Nanobody substitutions against a halobacterial output domain

The target is a halobacterial output domain-containing protein from Halobacteria, possibly just one domain of it.

Target sequence: MSTVDSSSTSAADGETSVSFAVVEAVSAAVETPPLELPPLARAIDPDALNALFTDSRPGSQVEFRYAGCVVTVRSDRTVTVSADD

Starting nanobody, numbered sequentially rather than by an antibody scheme: QVQLVESGGGLVQAGGSLRLSCAASGRTGSVDGMGWFRQAPGKEREFVAAITLEGGVKYYADSVKGRFTISRDNAKNTVYLQMNSLKPEDTAVYYCAASEGPRYGYPRPEKYDYWGQGTQVTVSS

Backbone model:
Amino acid sequence: MSTVDSSSTSAADGETSVSFAVVEAVSAAVETPPLELPPLARAIDPDALNALFTDSRPGSQVEFRYAGCVVTVRSDRTVTVSADD
Amino acid sequence: QVQLVESGGGLVQAGGSLRLSCAASGRTGSVDGMGWFRQAPGKEREFVAAITLEGGVKYYADSVKGRFTISRDNAKNTVYLQMNSLKPEDTAVYYCAASEGPRYGYPRPEKYDYWGQGTQVTVSS
């Protein structure tokens, strides 16, 4: 199992947008400053991503590829980043 | 219009696996996403999984997380649902759905414009 929880960044308290938490988690995982990462918008619409976790939604999670990683955002807004092999 | 044809349903023992397929035909160029819903007798239709056809972003209901995988054939307008570690509670009619709408709200059934006729999945204990 190559599931490495190299970044457990969470937006669970509602103070940080999910899209910001994703960029921070990936930045930490690949050791690259956020400004040097590819734009998140190329992988997923950031407004759509944030809207999914606003409230009142059935529990669901999102998985997408970004900056050479597989990013998972869970229903509790926990962001997990793992290697894309 | 868009027509959706499901296949792969059937009877399977708990712990087993099935792979559902949904092939889209017709005016598929405007389809933005495809997904799966299910409905057990006496219950409301429930979101299972969806995928965007641009970008390949995947959405899963918490109840199927880690057990089901949605995927897409890039060469065709076909999506698959690999269902592993099946449980009796997964018993339902599974419906394929397709959306021409924006990427927002893919887990919500009202955002889907086309629906298949469904395929029965029965998981025996």

All structures and outcomes here are computed, not measured.

Trial 1. The first substitutions are V57->W + R103->H + Y104->R. In the starting binder, CDR2 residue V57 rests against target I44 and F64. In CDR3, Y104 touches target A48, while R103 has no steady partner. If these are applied, predicted binding goes down sharply. No reliable pose emerges, so contacts cannot explain the loss, though tryptophan may be too bulky at 57. The starting design remains the incumbent.

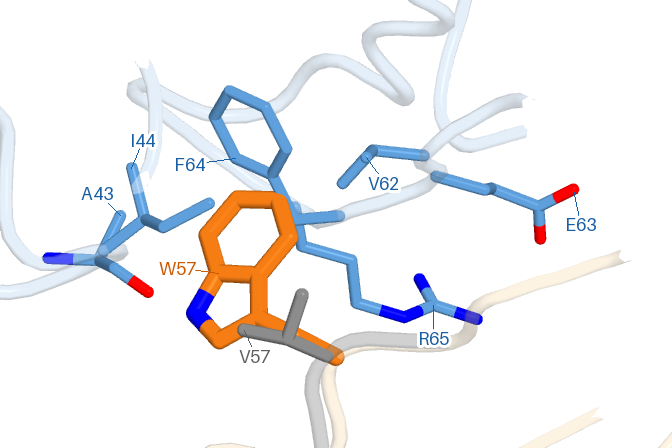
V57->W overlaid on the starting pose near target A43, I44 and V62 through R65, with the old side chain gray, the new one orange and target residues blue. Each close-up shows one of several predicted models, with close polar atoms joined by dashes; the text goes by what most predictions agree on, which may be fewer bonds.

Trial 2. V57->T + Y59->R + Y104->R changes two of the same positions along with CDR2 residue Y59, which lies against target L52 and V62. If these are introduced, binding is expected to weaken greatly. The variant cannot be placed with confidence. Putting polar or charged groups at three nonpolar contacts is a plausible cause, and none is carried forward.

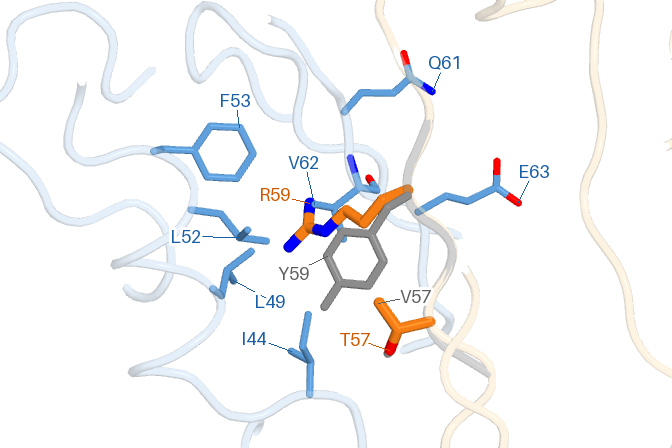
Y59->R + V57->T overlaid on the starting pose, with target residues including I44, L52 and V62.

Trial 3. Y59->Q + Y104->K + G105->Q replaces the tyrosines touching target L52, V62 and A48, plus a CDR3 glycine with no steady contact. The variant is predicted to keep about the incumbent's affinity. Q59 hydrogen-bonds to target S60 and still meets V62, K104 finds no lasting partner, and Q105 grazes target A51 and L52. The new contacts may offset the lost aromatic packing. The incumbent stays.

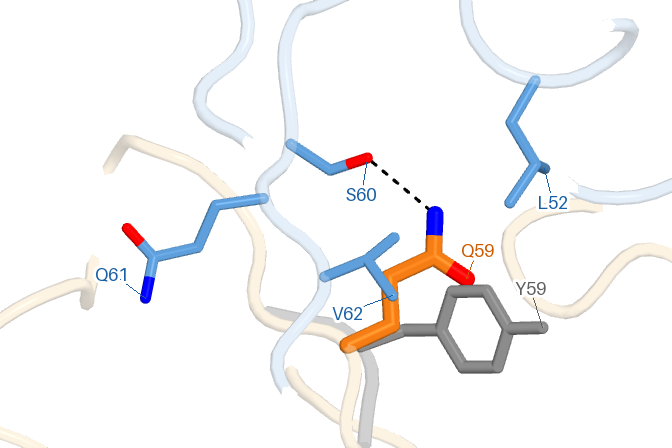
Y59->Q beside target L52, S60, Q61 and V62.

Trial 4. V57->I + Y59->I alters the CDR2 residues facing target I44 and F64, and L52 and V62, respectively. My read from the prediction: probably a gain in affinity. I57 keeps both partners, while I59 contacts only target V62. Beta-branched hydrophobic residues may suit this stretch, since they favor the extended backbone that pairs with the target's strand. Neither substitution can be credited alone, and both enter the incumbent.

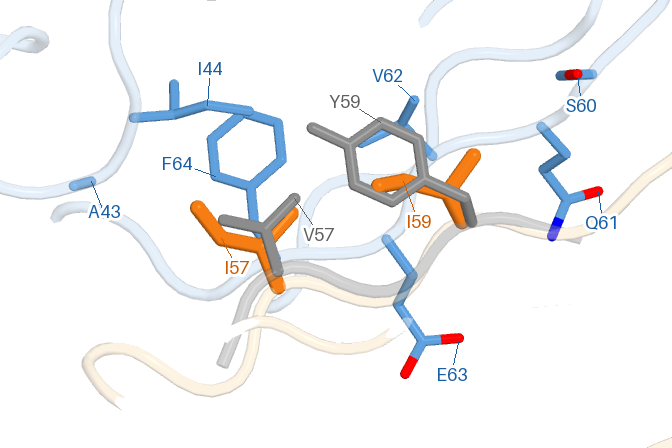
V57->I + Y59->I with target A43, I44 and S60 through F64.

Trial 5. Next is K58->Q + R108->L. Binder K58 in CDR2 makes a backbone hydrogen bond with target E63, and R108 in CDR3 lies against target R57 despite their shared positive charge. According to the prediction, this variant binds far worse than the incumbent. There is no dependable pose to explain why. Removing an apparent charge clash evidently does not guarantee a gain, and both substitutions are dropped.

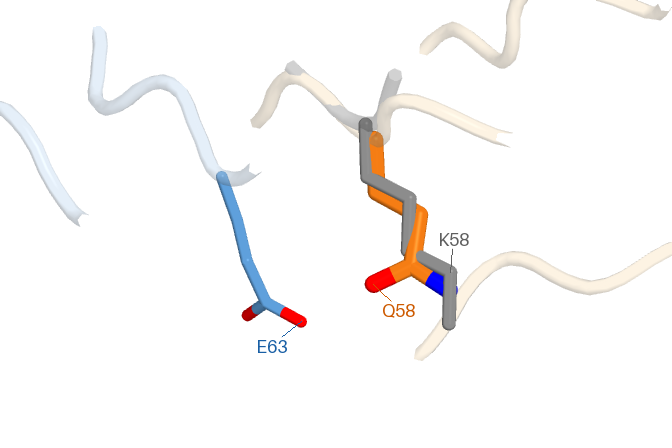
K58->Q overlaid on the incumbent's pose beside target E63.

Trial 6. I59->V + P107->N shortens the side chain touching target V62 and replaces a CDR3 proline resting on target L52. If this pair is applied, computed binding goes up. V59 reaches both L52 and V62, and N107 hydrogen-bonds to target S60. Salt bridges also appear from binder R108 to target D55 and from binder E110 to target R57. Losing the proline may let CDR3 settle differently, though the valine could contribute too. This becomes the incumbent.

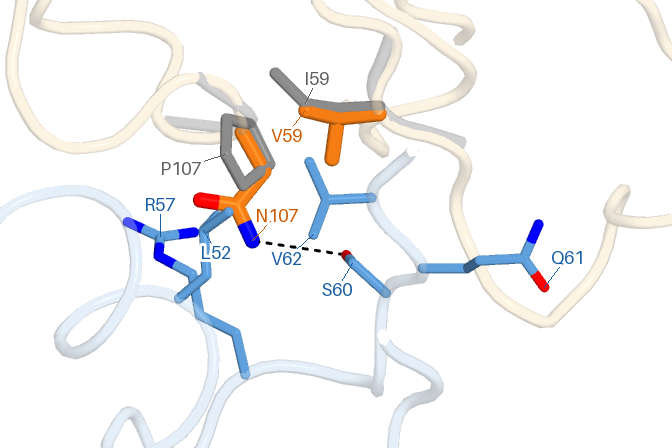
I59->V + P107->N among target L52, R57, S60, Q61 and V62.

Trial 7. I57->G + R108->F removes the side chain against target I44 and F64 and puts an aromatic ring where arginine meets target D55 and R57. With these introduced, modelled binding weakens severely. No trustworthy complex results, but glycine cannot supply hydrophobic packing and phenylalanine cannot form a salt bridge, so either could be responsible. The incumbent is unchanged.

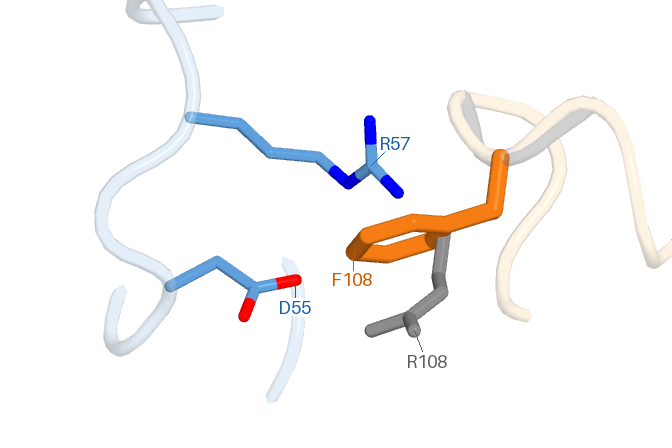
R108->F overlaid on the incumbent's pose near target D55 and R57.

Trial 8. V59->S + R108->Y replaces the valine on target L52 and V62 and the same arginine beside target D55 and R57. The variant is expected to lose a great deal of affinity. Its placement is uncertain, and it is set aside. Since a polar glutamine at 59 is tolerated in trial 3, I suspect the missing arginine, although serine may also be too small.

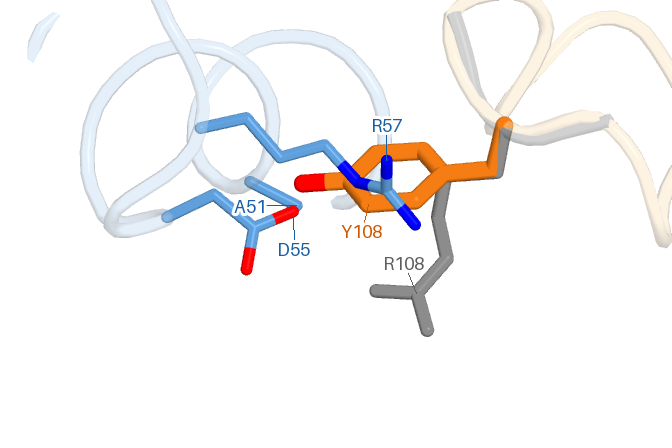
R108->Y overlaid on the incumbent's pose near target A51, D55 and R57.

Trial 9. In K58->F + R103->S + Y106->F, the lysine pairs through its backbone with target E63, the arginine has no steady contact, and the CDR3 tyrosine touches target L52. My read of the modelling: probably higher affinity. F58 keeps the backbone bond and S103 stays unengaged. F106 now spans target I44, A48 and L52, and binder N107 also settles against L52. Without its hydroxyl, the ring may fit this nonpolar patch better, though its effect is not isolated. All three join the incumbent.

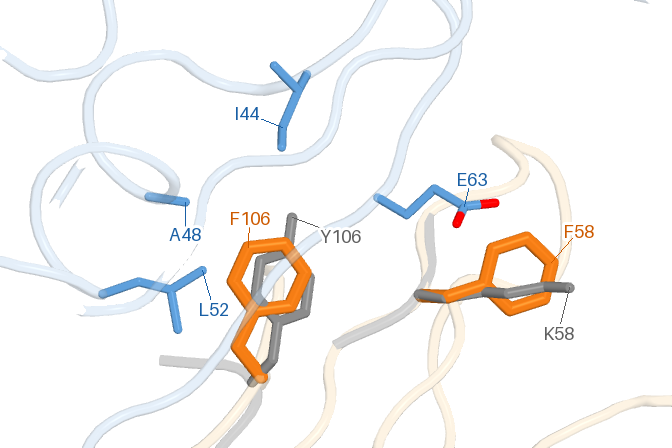
Y106->F + K58->F with target I44, A48, L52 and E63.

Trial 10. The substitutions are I57->L + Y104->N + N107->V. I57 sits on target I44 and F64, Y104 now covers target I44, D45 and A48, and N107 meets target L52. The prediction has this variant binding far worse than the incumbent. With no clear pose, I can only suggest that losing beta-branching at 57 while reshaping CDR3 disturbs both loops' contacts at once. Nothing carries forward.

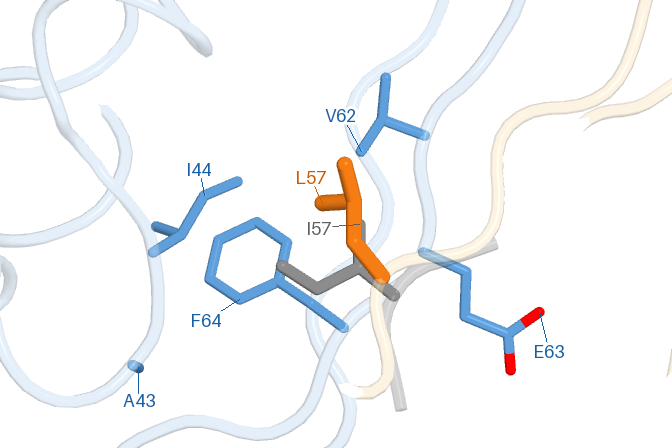
I57->L near target A43, I44, V62, E63 and F64.

Trial 11. F106->L + N107->L replaces the ring lying across target I44, A48 and L52, along with its neighbor on L52. If both are applied, predicted binding drops steeply. The complex is too uncertain to interpret. Leucine is hydrophobic but lacks the ring's broad face, and at 107 it gives up asparagine's hydrogen-bonding ability, either of which could matter. The incumbent holds.

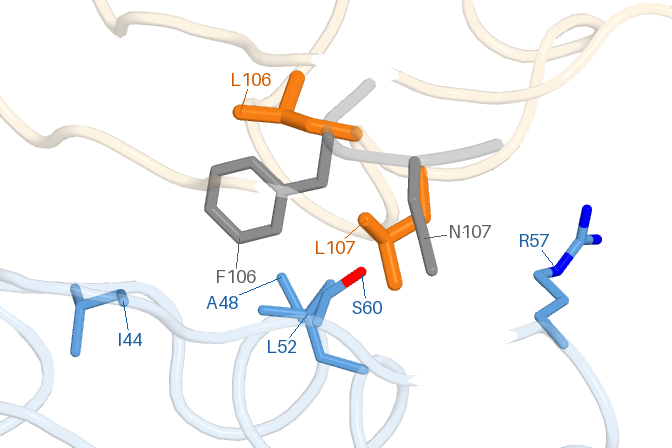
N107->L + F106->L overlaid on the incumbent's pose with target I44, A48, L52, R57 and S60.

Trial 12. G56->N + I57->W + V59->S falls entirely in CDR2. G56 brushes target E63 and F64, I57 contacts target I44 and F64, and V59 contacts target L52 and V62. If these are introduced, binding is predicted to weaken drastically. As with tryptophan in trial 1, no convincing pose appears. Crowding at 56 and 57 may disrupt the strand pairing. The variant is dropped.

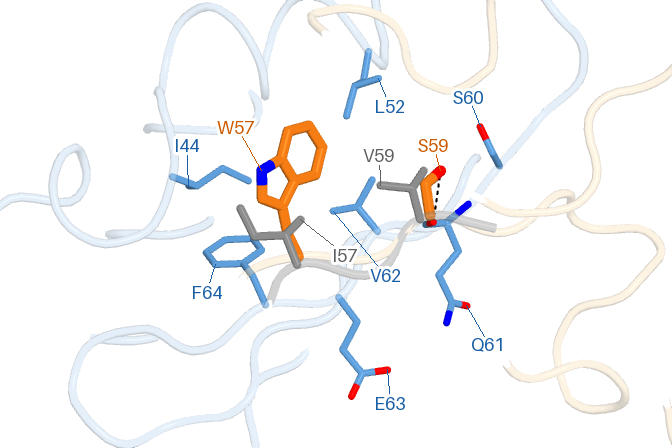
I57->W + V59->S with target I44, L52 and S60 through F64.

Trial 13. D32->W + V59->Y + N107->D changes a CDR1 residue without steady contacts, the valine on target L52 and V62, and the asparagine on L52. The variant is computed to lose much of its affinity. There are no reliable contacts to inspect. Tyrosine fits at 59 in the starting design, so it may conflict with the altered surroundings, or the other substitutions may be at fault. The incumbent stays.

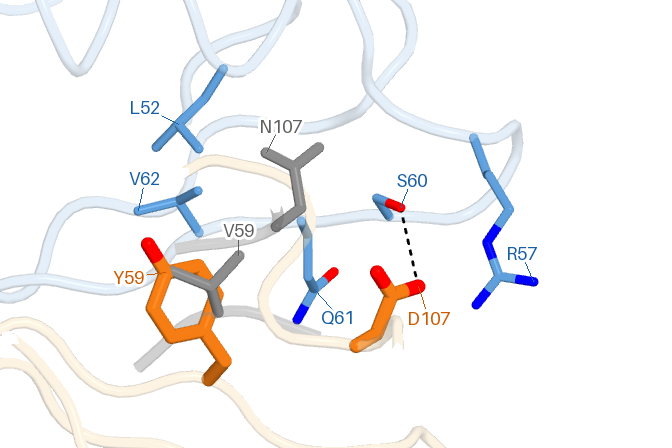
V59->Y + N107->D near target L52, R57, S60, Q61 and V62.

Trial 14. F58->K + F106->L + P109->A restores lysine opposite target E63, replaces the ring on target I44, A48 and L52, and removes a CDR3 proline that skims target R57. My read from the computation: probably a large loss in affinity. K58 keeps the backbone bond, but L106 only grazes L52 and A109 has no steady partner. Binder Y104 gains a hydrogen bond to target D45 and contact with D47, and binder N107 bonds to target S60. These apparently cannot replace the ring's packing, and the variant is not kept.

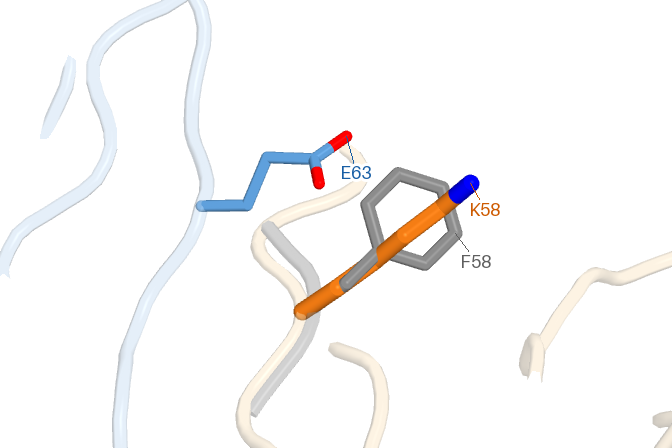
F58->K beside target E63.

Trial 15. V59->L + N107->Q adds a carbon to each of two side chains touching target L52, the first of which also meets target V62. According to the prediction, the variant binds much worse than the incumbent. L59 retains both partners, while Q107 only brushes target L52, R57 and S60. Binder F106, itself unchanged, loses target I44 and A48, suggesting that extra bulk nearby displaces the ring. Both substitutions are discarded.

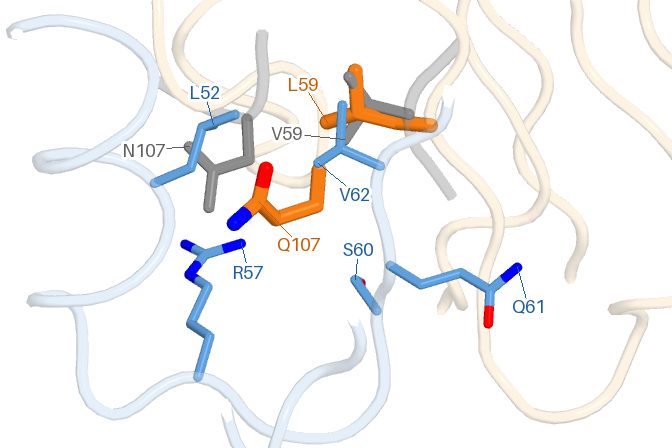
V59->L + N107->Q among target L52, R57, S60, Q61 and V62.

Trial 16. G56->R + V59->Y + R108->Y replaces the glycine near target E63 and F64, the valine on target L52 and V62, and the arginine against target R57. If these are applied, expected binding goes far down. No credible pose is available, but CDR2 crowding and the lost arginine are both candidate causes. The incumbent stands.

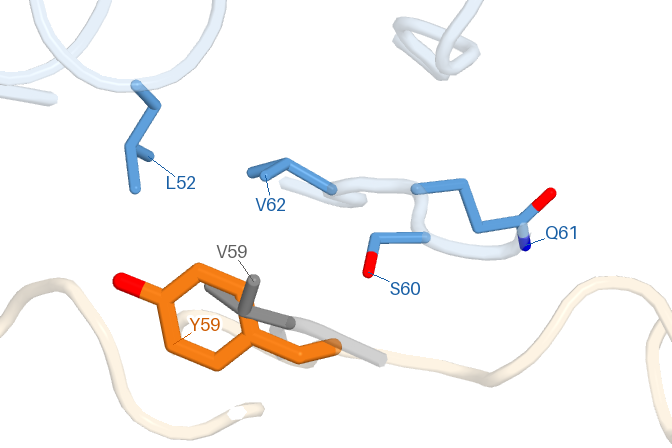
V59->Y with target L52, S60, Q61 and V62.

The best design comes from trial 9 and carries V57->I + K58->F + Y59->V + R103->S + Y106->F + P107->N. It has a confidently modelled interface and is predicted to bind far better than the start.

Final sequence: QVQLVESGGGLVQAGGSLRLSCAASGRTGSVDGMGWFRQAPGKEREFVAAITLEGGIFVYADSVKGRFTISRDNAKNTVYLQMNSLKPEDTAVYYCAASEGPSYGFNRPEKYDYWGQGTQVTVSS

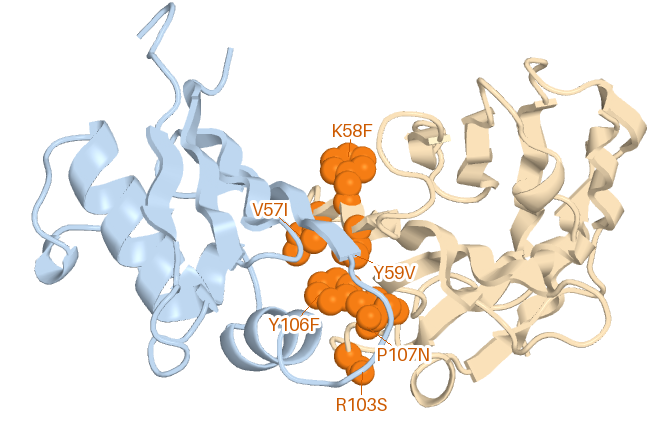
The whole final complex, with the target pale blue, the binder pale orange and side chains that differ from the start as orange spheres.

The predictions favor a binder that pairs with the target's strand and covers the adjoining hydrophobic surface. Binder F58, Y60 and D62 make backbone hydrogen bonds to target E63, Q61 and G59, respectively. Alongside them, compact beta-branched side chains fare best: isoleucine at 57 against target I44 and F64, and valine at 59 against target L52 and V62.

In CDR3, the favored arrangement has aromatic Y104 and F106 over target I44 and A48, with F106 and a modestly sized N107 on target L52. Binder E110 supplies a negative charge for target R57. Binder R108 is worth keeping despite lying near that same arginine, since every variant replacing it fares far worse.

The predictions argue against glycine or tryptophan at 57, leucine at 106, and enlarging 59 and 107 together. Because substitutions always come in combinations here, these position-by-position preferences remain inferences.